A tryptophan on a helix of the target, an ANTAR domain-containing protein, marks the site this nanobody covers. Around it lie hydrophobic side chains, a glutamate-bearing loop and a loop carrying an arginine.

Target: MVTRADALQYELGQGPCLTAWAMEETVIVRDVETDPRWPDWTDAVKGMPIHAVVSTPLIAEQECIGALKIYSDRAGAFDEDEARVLELFAAPAATLLANIQASEAPHRISEALAESLHSRDLVNRACGILMQRHSLTVDMALAELMRRARQQNSTLGQISADLVAGIPAALD

Starting nanobody: QVQLQESGGGLVQAGGSLRLSCAASGSIGSKYVLTWYRQAPGKQREWVATMFKEDVFWYASSVEGRFTLSRDNAKNTVYLQMNSLKPEDTAVYYCNLIGRYDAYWGQGTQVTVSS

Backbone model:
């Protein structure tokens, strides 16, 4: 259900995460049902337990390389205070992601990150899953995704997609 | 505050081309999201194409390969070049710009593709 809401942004070419990434600014959606910015995405997620969103850009070395996001099933769950917390989290997350990219085979990792906004969104979602499941910091979650990609001779995007879809990893 | 004006619509024969313009006035900054939508009579609005960043453009599958976005920063104008037009492309075309808290829409421009 949440995975479908994320995919709909890419299918519809609109949404809070794509906007945060493009404008390089934190996006707060206090109430999905009343926000006028993404009418097609808002309509498509109607009936899902997604009523508030906060998304913040991941900026490393003055370049936006992705976005973090949180959904809530309660309208009004996020205001400037929650946005500020997410922004503080985003800075070390962006730095770690940029450092991981620099320490791997650059064309393979860079290619995975540069090919699709879908892959970028999947990395962010996979990171959140690992942090929740294993009580990891963002730095540790990103490092774990990279370790899995290396061990399976796969891309960061593919490992993230598998994790988000619930596909068991060989090294679980 | 921000106002958008579409232009360049008209009547064209199938297989022909048109270039739509979306000109923005007001204070819009250097980073913004601009989207083209279209709506035919009796149908729901359909996403056509989005400019997310200066060189990042996404297209709906129905127009990919035929339509091309571009922009002229000096004129604050985004263009939609529409080639190989089909009768199914007949619609009012709208541009939309995402602001910090709201969305700005143009009035629309009619595109009619005849057989």

Initially, CDR2 covers that tryptophan, target Trp21, while CDR1 meets target Met23 and Glu24, and CDR3 meets target Arg37. All structures and binding changes here come from computer prediction, not laboratory measurement. Each variant mutates the baseline, the best design so far, and residues belong to the nanobody unless marked as the target's.

## Variant 1

Problem: What does arginine in place of Gly29, in CDR1, do?

Solution: It ranks better and becomes the baseline. Glycine has no lasting contact, whereas arginine forms a salt bridge with target Glu25. A long, positive side chain probably suits this acidic loop.

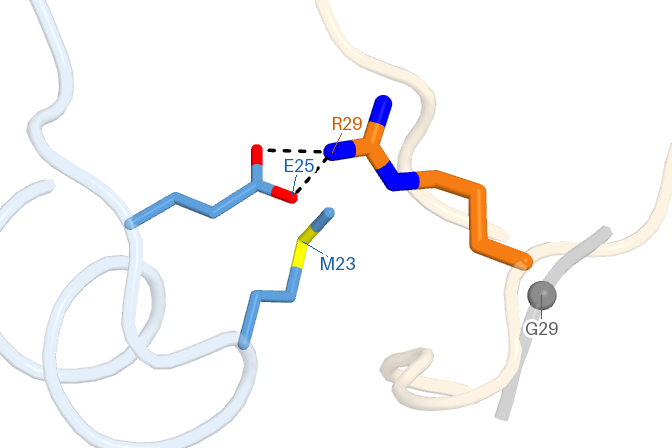
Arginine (orange) in place of Gly29 (gray), with target Met23 and Glu25 (blue). In every panel, a dashed line is a polar contact in that particular model; the text follows the consensus of the predictions, so the two can differ.

## Variant 2

Problem: What follows from methionine in place of Trp58 in CDR2, with aspartate in place of Tyr101 and leucine in place of Ala103 in CDR3?

Solution: The variant ranks worse and is dropped. Met58 keeps target Tyr10 but trades target Leu18 for Gly13. Leu103 rests against target Pro36 and Arg37, which alanine only grazed. Tyr101 also grazed both, while Asp101 brushes just the arginine. These contacts single out no culprit.

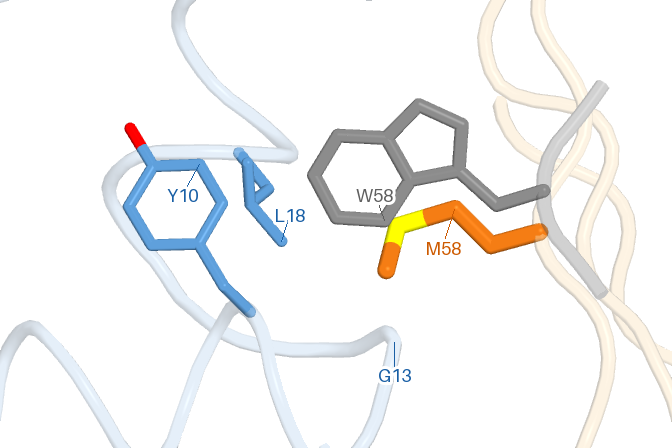
Methionine in place of Trp58, with target Tyr10, Gly13 and Leu18.

## Variant 3

Problem: How does arginine in place of Lys31, in CDR1, fare?

Solution: It ranks about the same, so the baseline stands. Both side chains lie against target Met23 and Glu24, and arginine adds a salt bridge to the latter. The cost of pulling charges out of water may offset that gain.

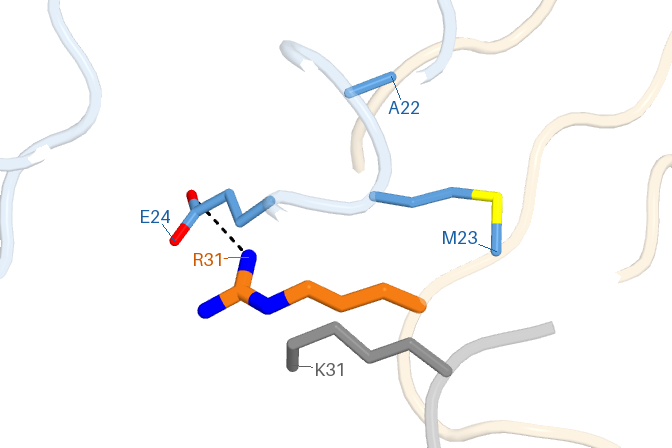
Arginine in place of Lys31, with target Ala22, Met23 and Glu24.

## Variant 4

Problem: What if arginine in place of Lys31 comes with glycine in place of Asp55, in CDR2, and aspartate in place of Tyr101?

Solution: The set is predicted to be harmful and is discarded. Arg31 again pairs with target Glu24, position 55 has no stable contact either way, and Asp101 only skims target Arg37. Since Arg31 alone is neutral, suspicion falls on Gly55, which could loosen its loop, or on Asp101.

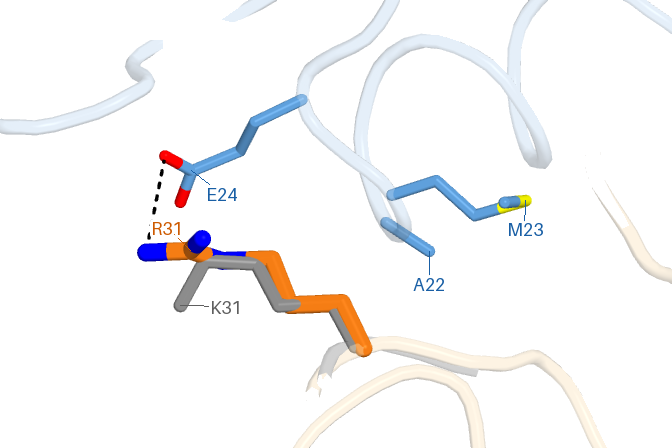
Arginine in place of Lys31, beside target Met23 and Glu24.

## Variant 5

Problem: What comes of glutamine in place of Arg29, tyrosine in place of Phe52 in CDR2, and leucine in place of Gly99 in CDR3?

Solution: This ranks far worse and is not kept. Gln29 loses the salt bridge to target Glu25. Tyr52 hydrogen-bonds to the backbone of target Gly13 and Gln14 but leaves target Trp21, while neighbouring Lys53 loses its bonds to target Trp21 and Glu24. Leu99, like glycine, makes only glancing contact. The lost charge pairs and a disturbed CDR2 are both plausible causes.

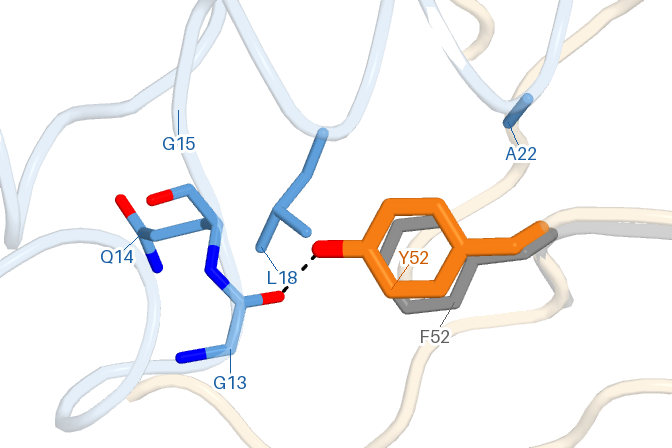
Tyrosine in place of Phe52, with target Gly13, Gln14 and Leu18, the old binder overlaid on the new pose.

## Variant 6

Problem: How do methionine in place of Trp58, glycine in place of Arg100 in CDR3, and aspartate in place of Tyr101 combine?

Solution: They are predicted to be harmless, and the baseline stays. Met58 loses target Leu18, and position 100 loses its backbone hydrogen bond to target Arg37. However, Asp101 now forms a salt bridge with that arginine, and Ile98 reaches target Trp38. Removing Arg100 may let CDR3 accommodate the aspartate.

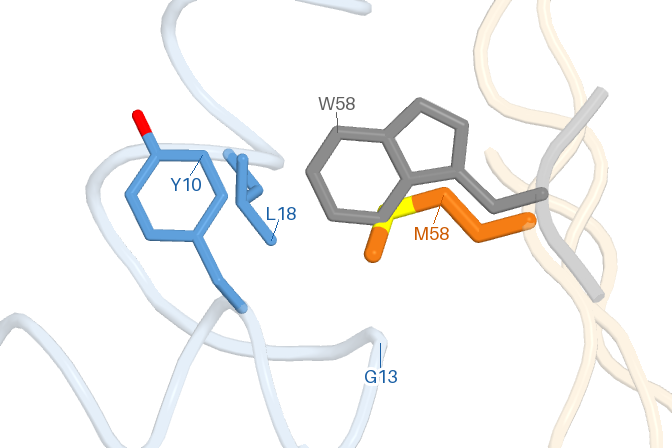
Methionine in place of Trp58, near target Tyr10, Gly13 and Leu18.

## Variant 7

Problem: What does methionine in place of Trp58 do alone?

Solution: The ranking hardly moves, and tryptophan stays. Methionine holds target Tyr10 but not Leu18, while Thr50 gains a hydrogen bond to the backbone of target Gly13. A flexible hydrophobic chain apparently suffices, so this mutation alone is unlikely to explain variant 2.

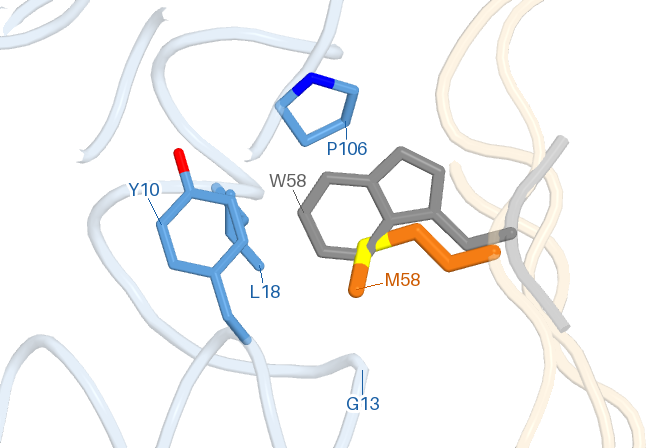
Methionine in place of Trp58, with target Tyr10, Gly13, Leu18 and Pro106.

## Variant 8

Problem: How does CDR2 respond to leucine in place of Phe52, asparagine in place of Asp55 and methionine in place of Trp58?

Solution: Predicted binding is about level, and nothing is carried forward. Leu52 keeps target Leu18, Trp21 and Ala22 but gives up target Gly13, which Met58 now touches along with target Tyr10. Position 55 remains unengaged. Hydrophobic bulk at 52 seems to matter more than an aromatic ring.

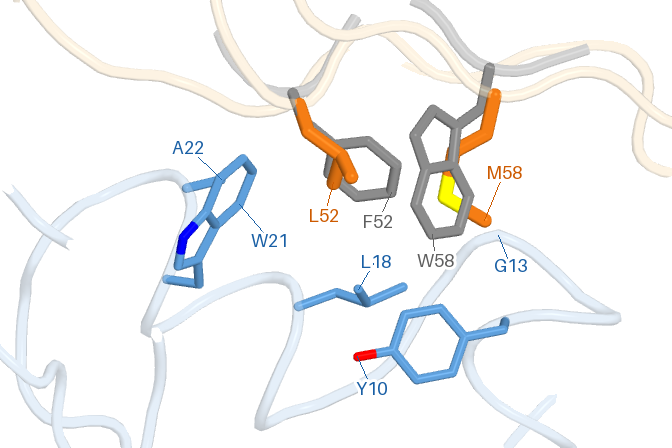
Leucine in place of Phe52 and methionine in place of Trp58, with target Tyr10, Leu18 and Trp21.

## Variant 9

Problem: What is the effect of glutamate in place of Tyr101?

Solution: The variant roughly ties with the baseline, which stays. Light contact with target Pro36 and Arg37 gives way to a salt bridge with target Arg30, close to the negative target Glu80. Attraction and repulsion may cancel.

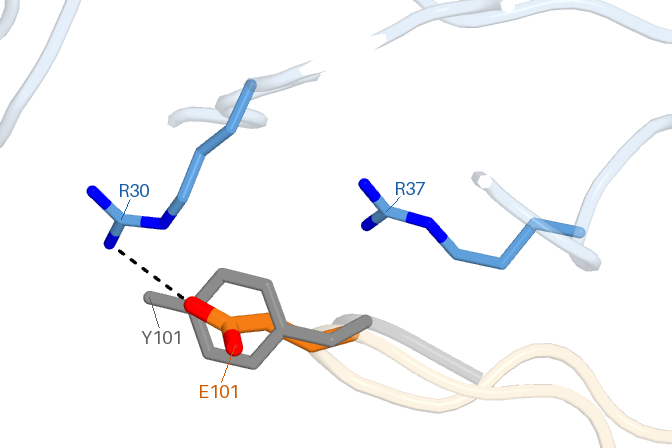
Glutamate in place of Tyr101, with target Arg30 and Arg37, the old binder overlaid on the new pose.

## Variant 10

Problem: What happens with valine in place of Lys53, in CDR2?

Solution: It is predicted to diminish binding sharply and is rejected. Lysine lies along target Trp21 and Ala22, hydrogen-bonds to that tryptophan's backbone and forms a salt bridge with target Glu24. Valine retains only the alanine contact, presumably lacking both reach and charge. Lys31 picks up the glutamate, evidently without making up the loss.

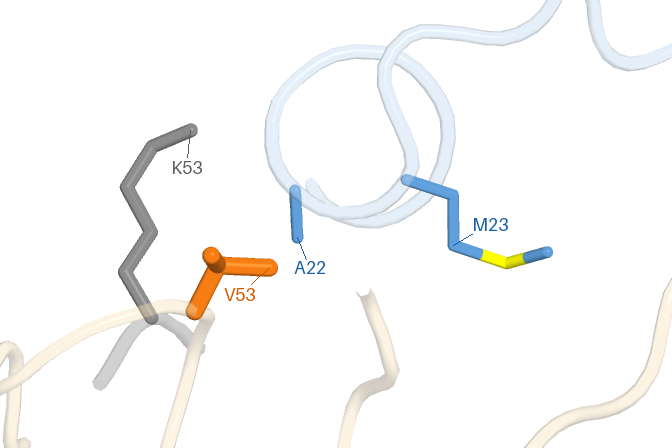
Valine in place of Lys53, with target Ala22 and Met23, the old binder overlaid on the new pose.

## Variant 11

Problem: How does isoleucine in place of Trp58 compare?

Solution: It ranks worse, so tryptophan remains. Isoleucine touches target Gly13 but loses both target Tyr10 and Leu18. The tolerated methionine keeps that tyrosine, which suggests that the shorter, branched chain misses a useful contact.

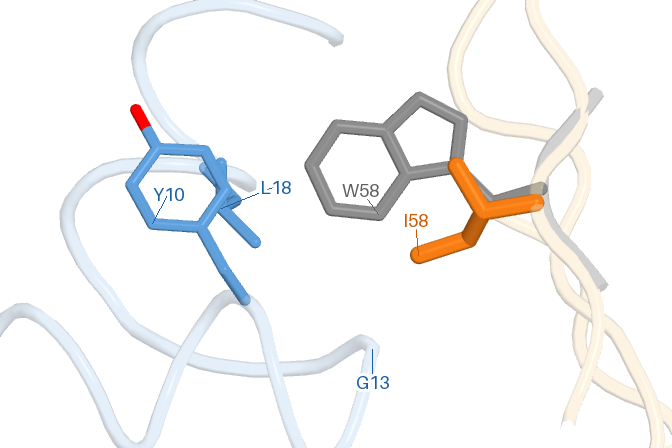
Isoleucine in place of Trp58, with target Tyr10, Gly13 and Leu18.

## Variant 12

Problem: What results from arginine in place of Lys31, glycine in place of Arg100 and leucine in place of Ala103?

Solution: Together they are predicted to boost binding, and all enter the baseline. Arg31 adds its salt bridge to target Glu24, Gly100 preserves the backbone hydrogen bond to target Arg37, and Leu103 sits more fully against target Pro36 and Arg37. Elsewhere, Ile98 gains target Trp38, Arg45 meets target Pro39, and Thr50 bonds to target Gly13. CDR3 may fit more closely, but no single mutation can take the credit.

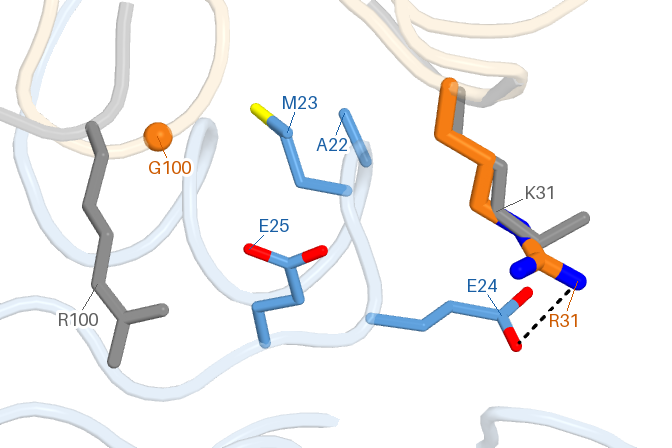
Arginine in place of Lys31 and glycine in place of Arg100, with target Met23, Glu24 and Glu25, the old binder overlaid on the new pose.

## Variant 13

Problem: What about glutamine in place of Gly99 and serine in place of Tyr101?

Solution: The pair is predicted to be helpful and joins the baseline. Gln99 skims target Met23, as glycine did. Ser101 only brushes target Arg37, giving up the tyrosine's packing against target Ile28 and Arg37 and its hydrogen bond to that isoleucine's backbone. Gly100 loses its hydrogen bond too. The contacts do not explain the improvement.

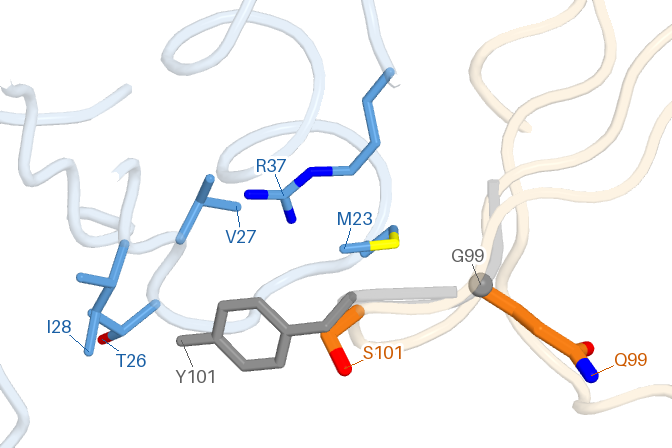
Serine in place of Tyr101 and glutamine in place of Gly99, with target Met23, Ile28 and Arg37.

## Variant 14

Problem: What does lysine in place of Arg31 do now?

Solution: The reversal is predicted to be harmless, though arginine stays. Contact with target Met23 and Glu24 persists without the salt bridge, which again appears dispensable.

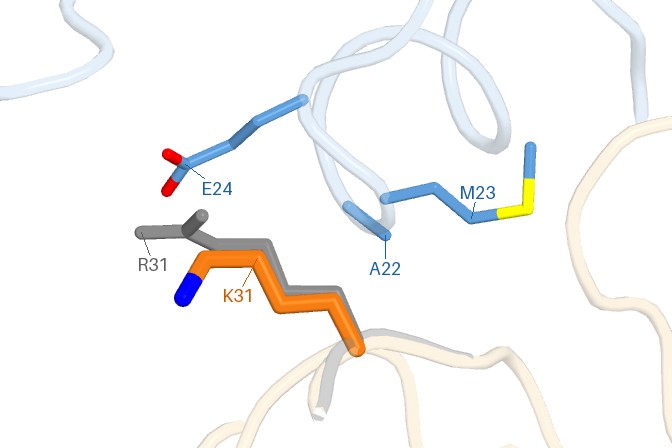
Lysine in place of Arg31, with target Met23 and Glu24, the old binder overlaid on the new pose.

## Variant 15

Problem: How do threonine in place of Phe52, lysine in place of Gly100 and phenylalanine in place of Ser101 fare?

Solution: They rank far worse and are dropped. Thr52 keeps target Trp21 and Ala22 but loses target Gly13 and Leu18, and Ile98 parts from target Trp38. Positions 100 and 101 make only faint contact before and after. Threonine may be too small and polar for the patch, although the CDR3 mutations could contribute.

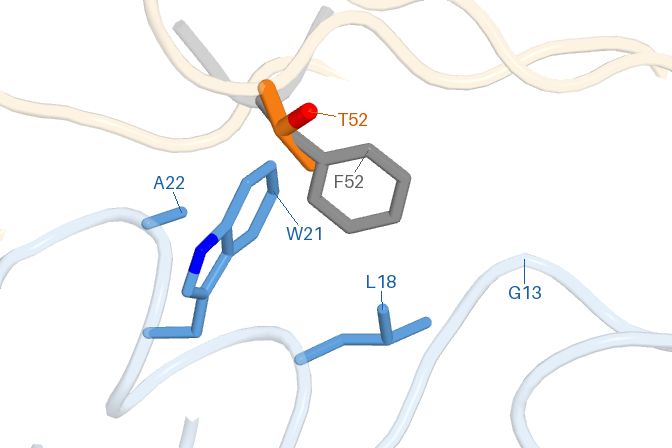
Threonine in place of Phe52, with target Gly13, Leu18, Trp21 and Ala22.

## Variant 16

Problem: What follows from arginine in place of Ser101?

Solution: The ranking is essentially unchanged, and serine stays. Where serine grazed target Arg37, arginine pairs with target Glu80 but approaches the positive target Arg30. This mirrors variant 9: either charge seems to meet offsetting forces.

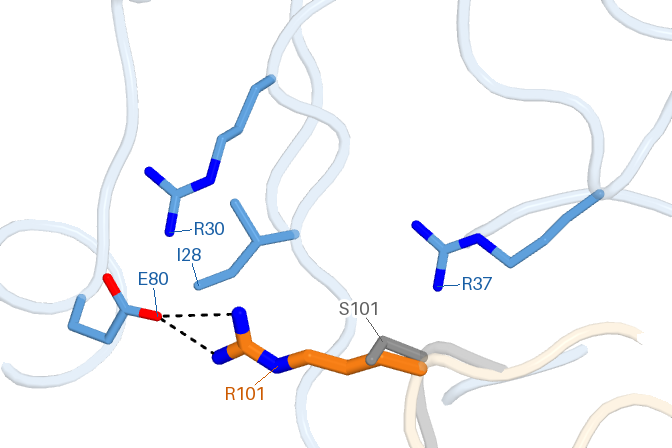
Arginine in place of Ser101, with target Arg30 and Glu80, the old binder overlaid on the new pose.

## Variant 17

Problem: What comes of leucine in place of Arg31, phenylalanine in place of Tyr32 in CDR1, and glutamate in place of Gly100?

Solution: The variant ranks far worse and is discarded. In the baseline, Arg31 engages target Met23 and Glu24, Tyr32 brushes that methionine, and Gly100 lies near target Glu25. The variant cannot be placed reliably on the target, so its contacts are unknown. Removing a positive charge and adding a negative one near the acidic loop is a possible cause.

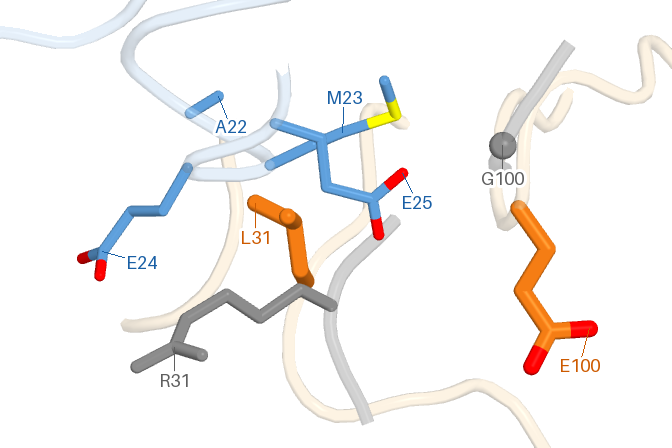
Leucine in place of Arg31 and glutamate in place of Gly100, with target Met23, Glu24 and Glu25, the variant overlaid on the earlier design's pose.

## The resulting design

Variant 13 is the best overall, ranking far better than the start, with a confidently predicted interface. It carries Arg29, Arg31, Gln99, Gly100, Ser101 and Leu103.

Final nanobody: QVQLQESGGGLVQAGGSLRLSCAASGSIRSRYVLTWYRQAPGKQREWVATMFKEDVFWYASSVEGRFTLSRDNAKNTVYLQMNSLKPEDTAVYYCNLIQGSDLYWGQGTQVTVSS

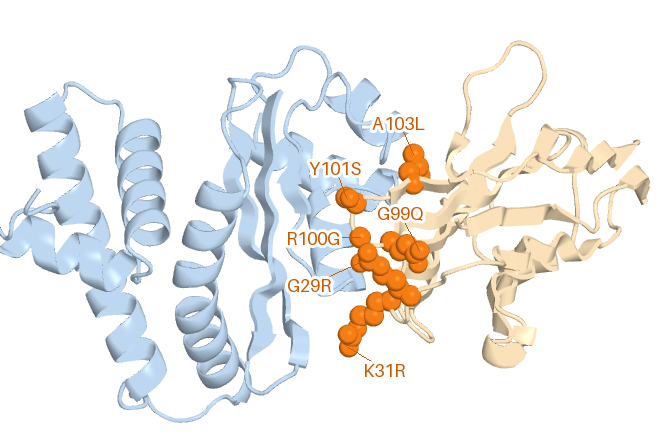
The final complex, with the target pale blue, the nanobody pale orange and side chains that differ from the start as orange spheres.

## What this target wants

The predictions favor long, positive side chains facing target Glu24 and Glu25. Lys53 and Arg29 have the clearest support, each from a single mutation, while position 31 accepts lysine or arginine.

They also favor hydrophobic bulk in CDR2: phenylalanine or leucine at 52, spanning target Leu18 and Trp21, and tryptophan or methionine at 58, reaching target Tyr10. In CDR3, Ile98 and Leu103 cover target Pro36 to Trp38, although Leu103, Gln99 and the small residues at 100 and 101 are supported only in combination. Framework Tyr37, Arg45 and Trp47 also contact the target but remain untested.

The predictions argue against valine at 53 and isoleucine at 58. Less certainly, because other mutations accompany them, they disfavor tyrosine or threonine at 52 and a more negative surface opposite the acidic loop. An extra salt bridge at 31 or 101 brings no predicted gain by itself.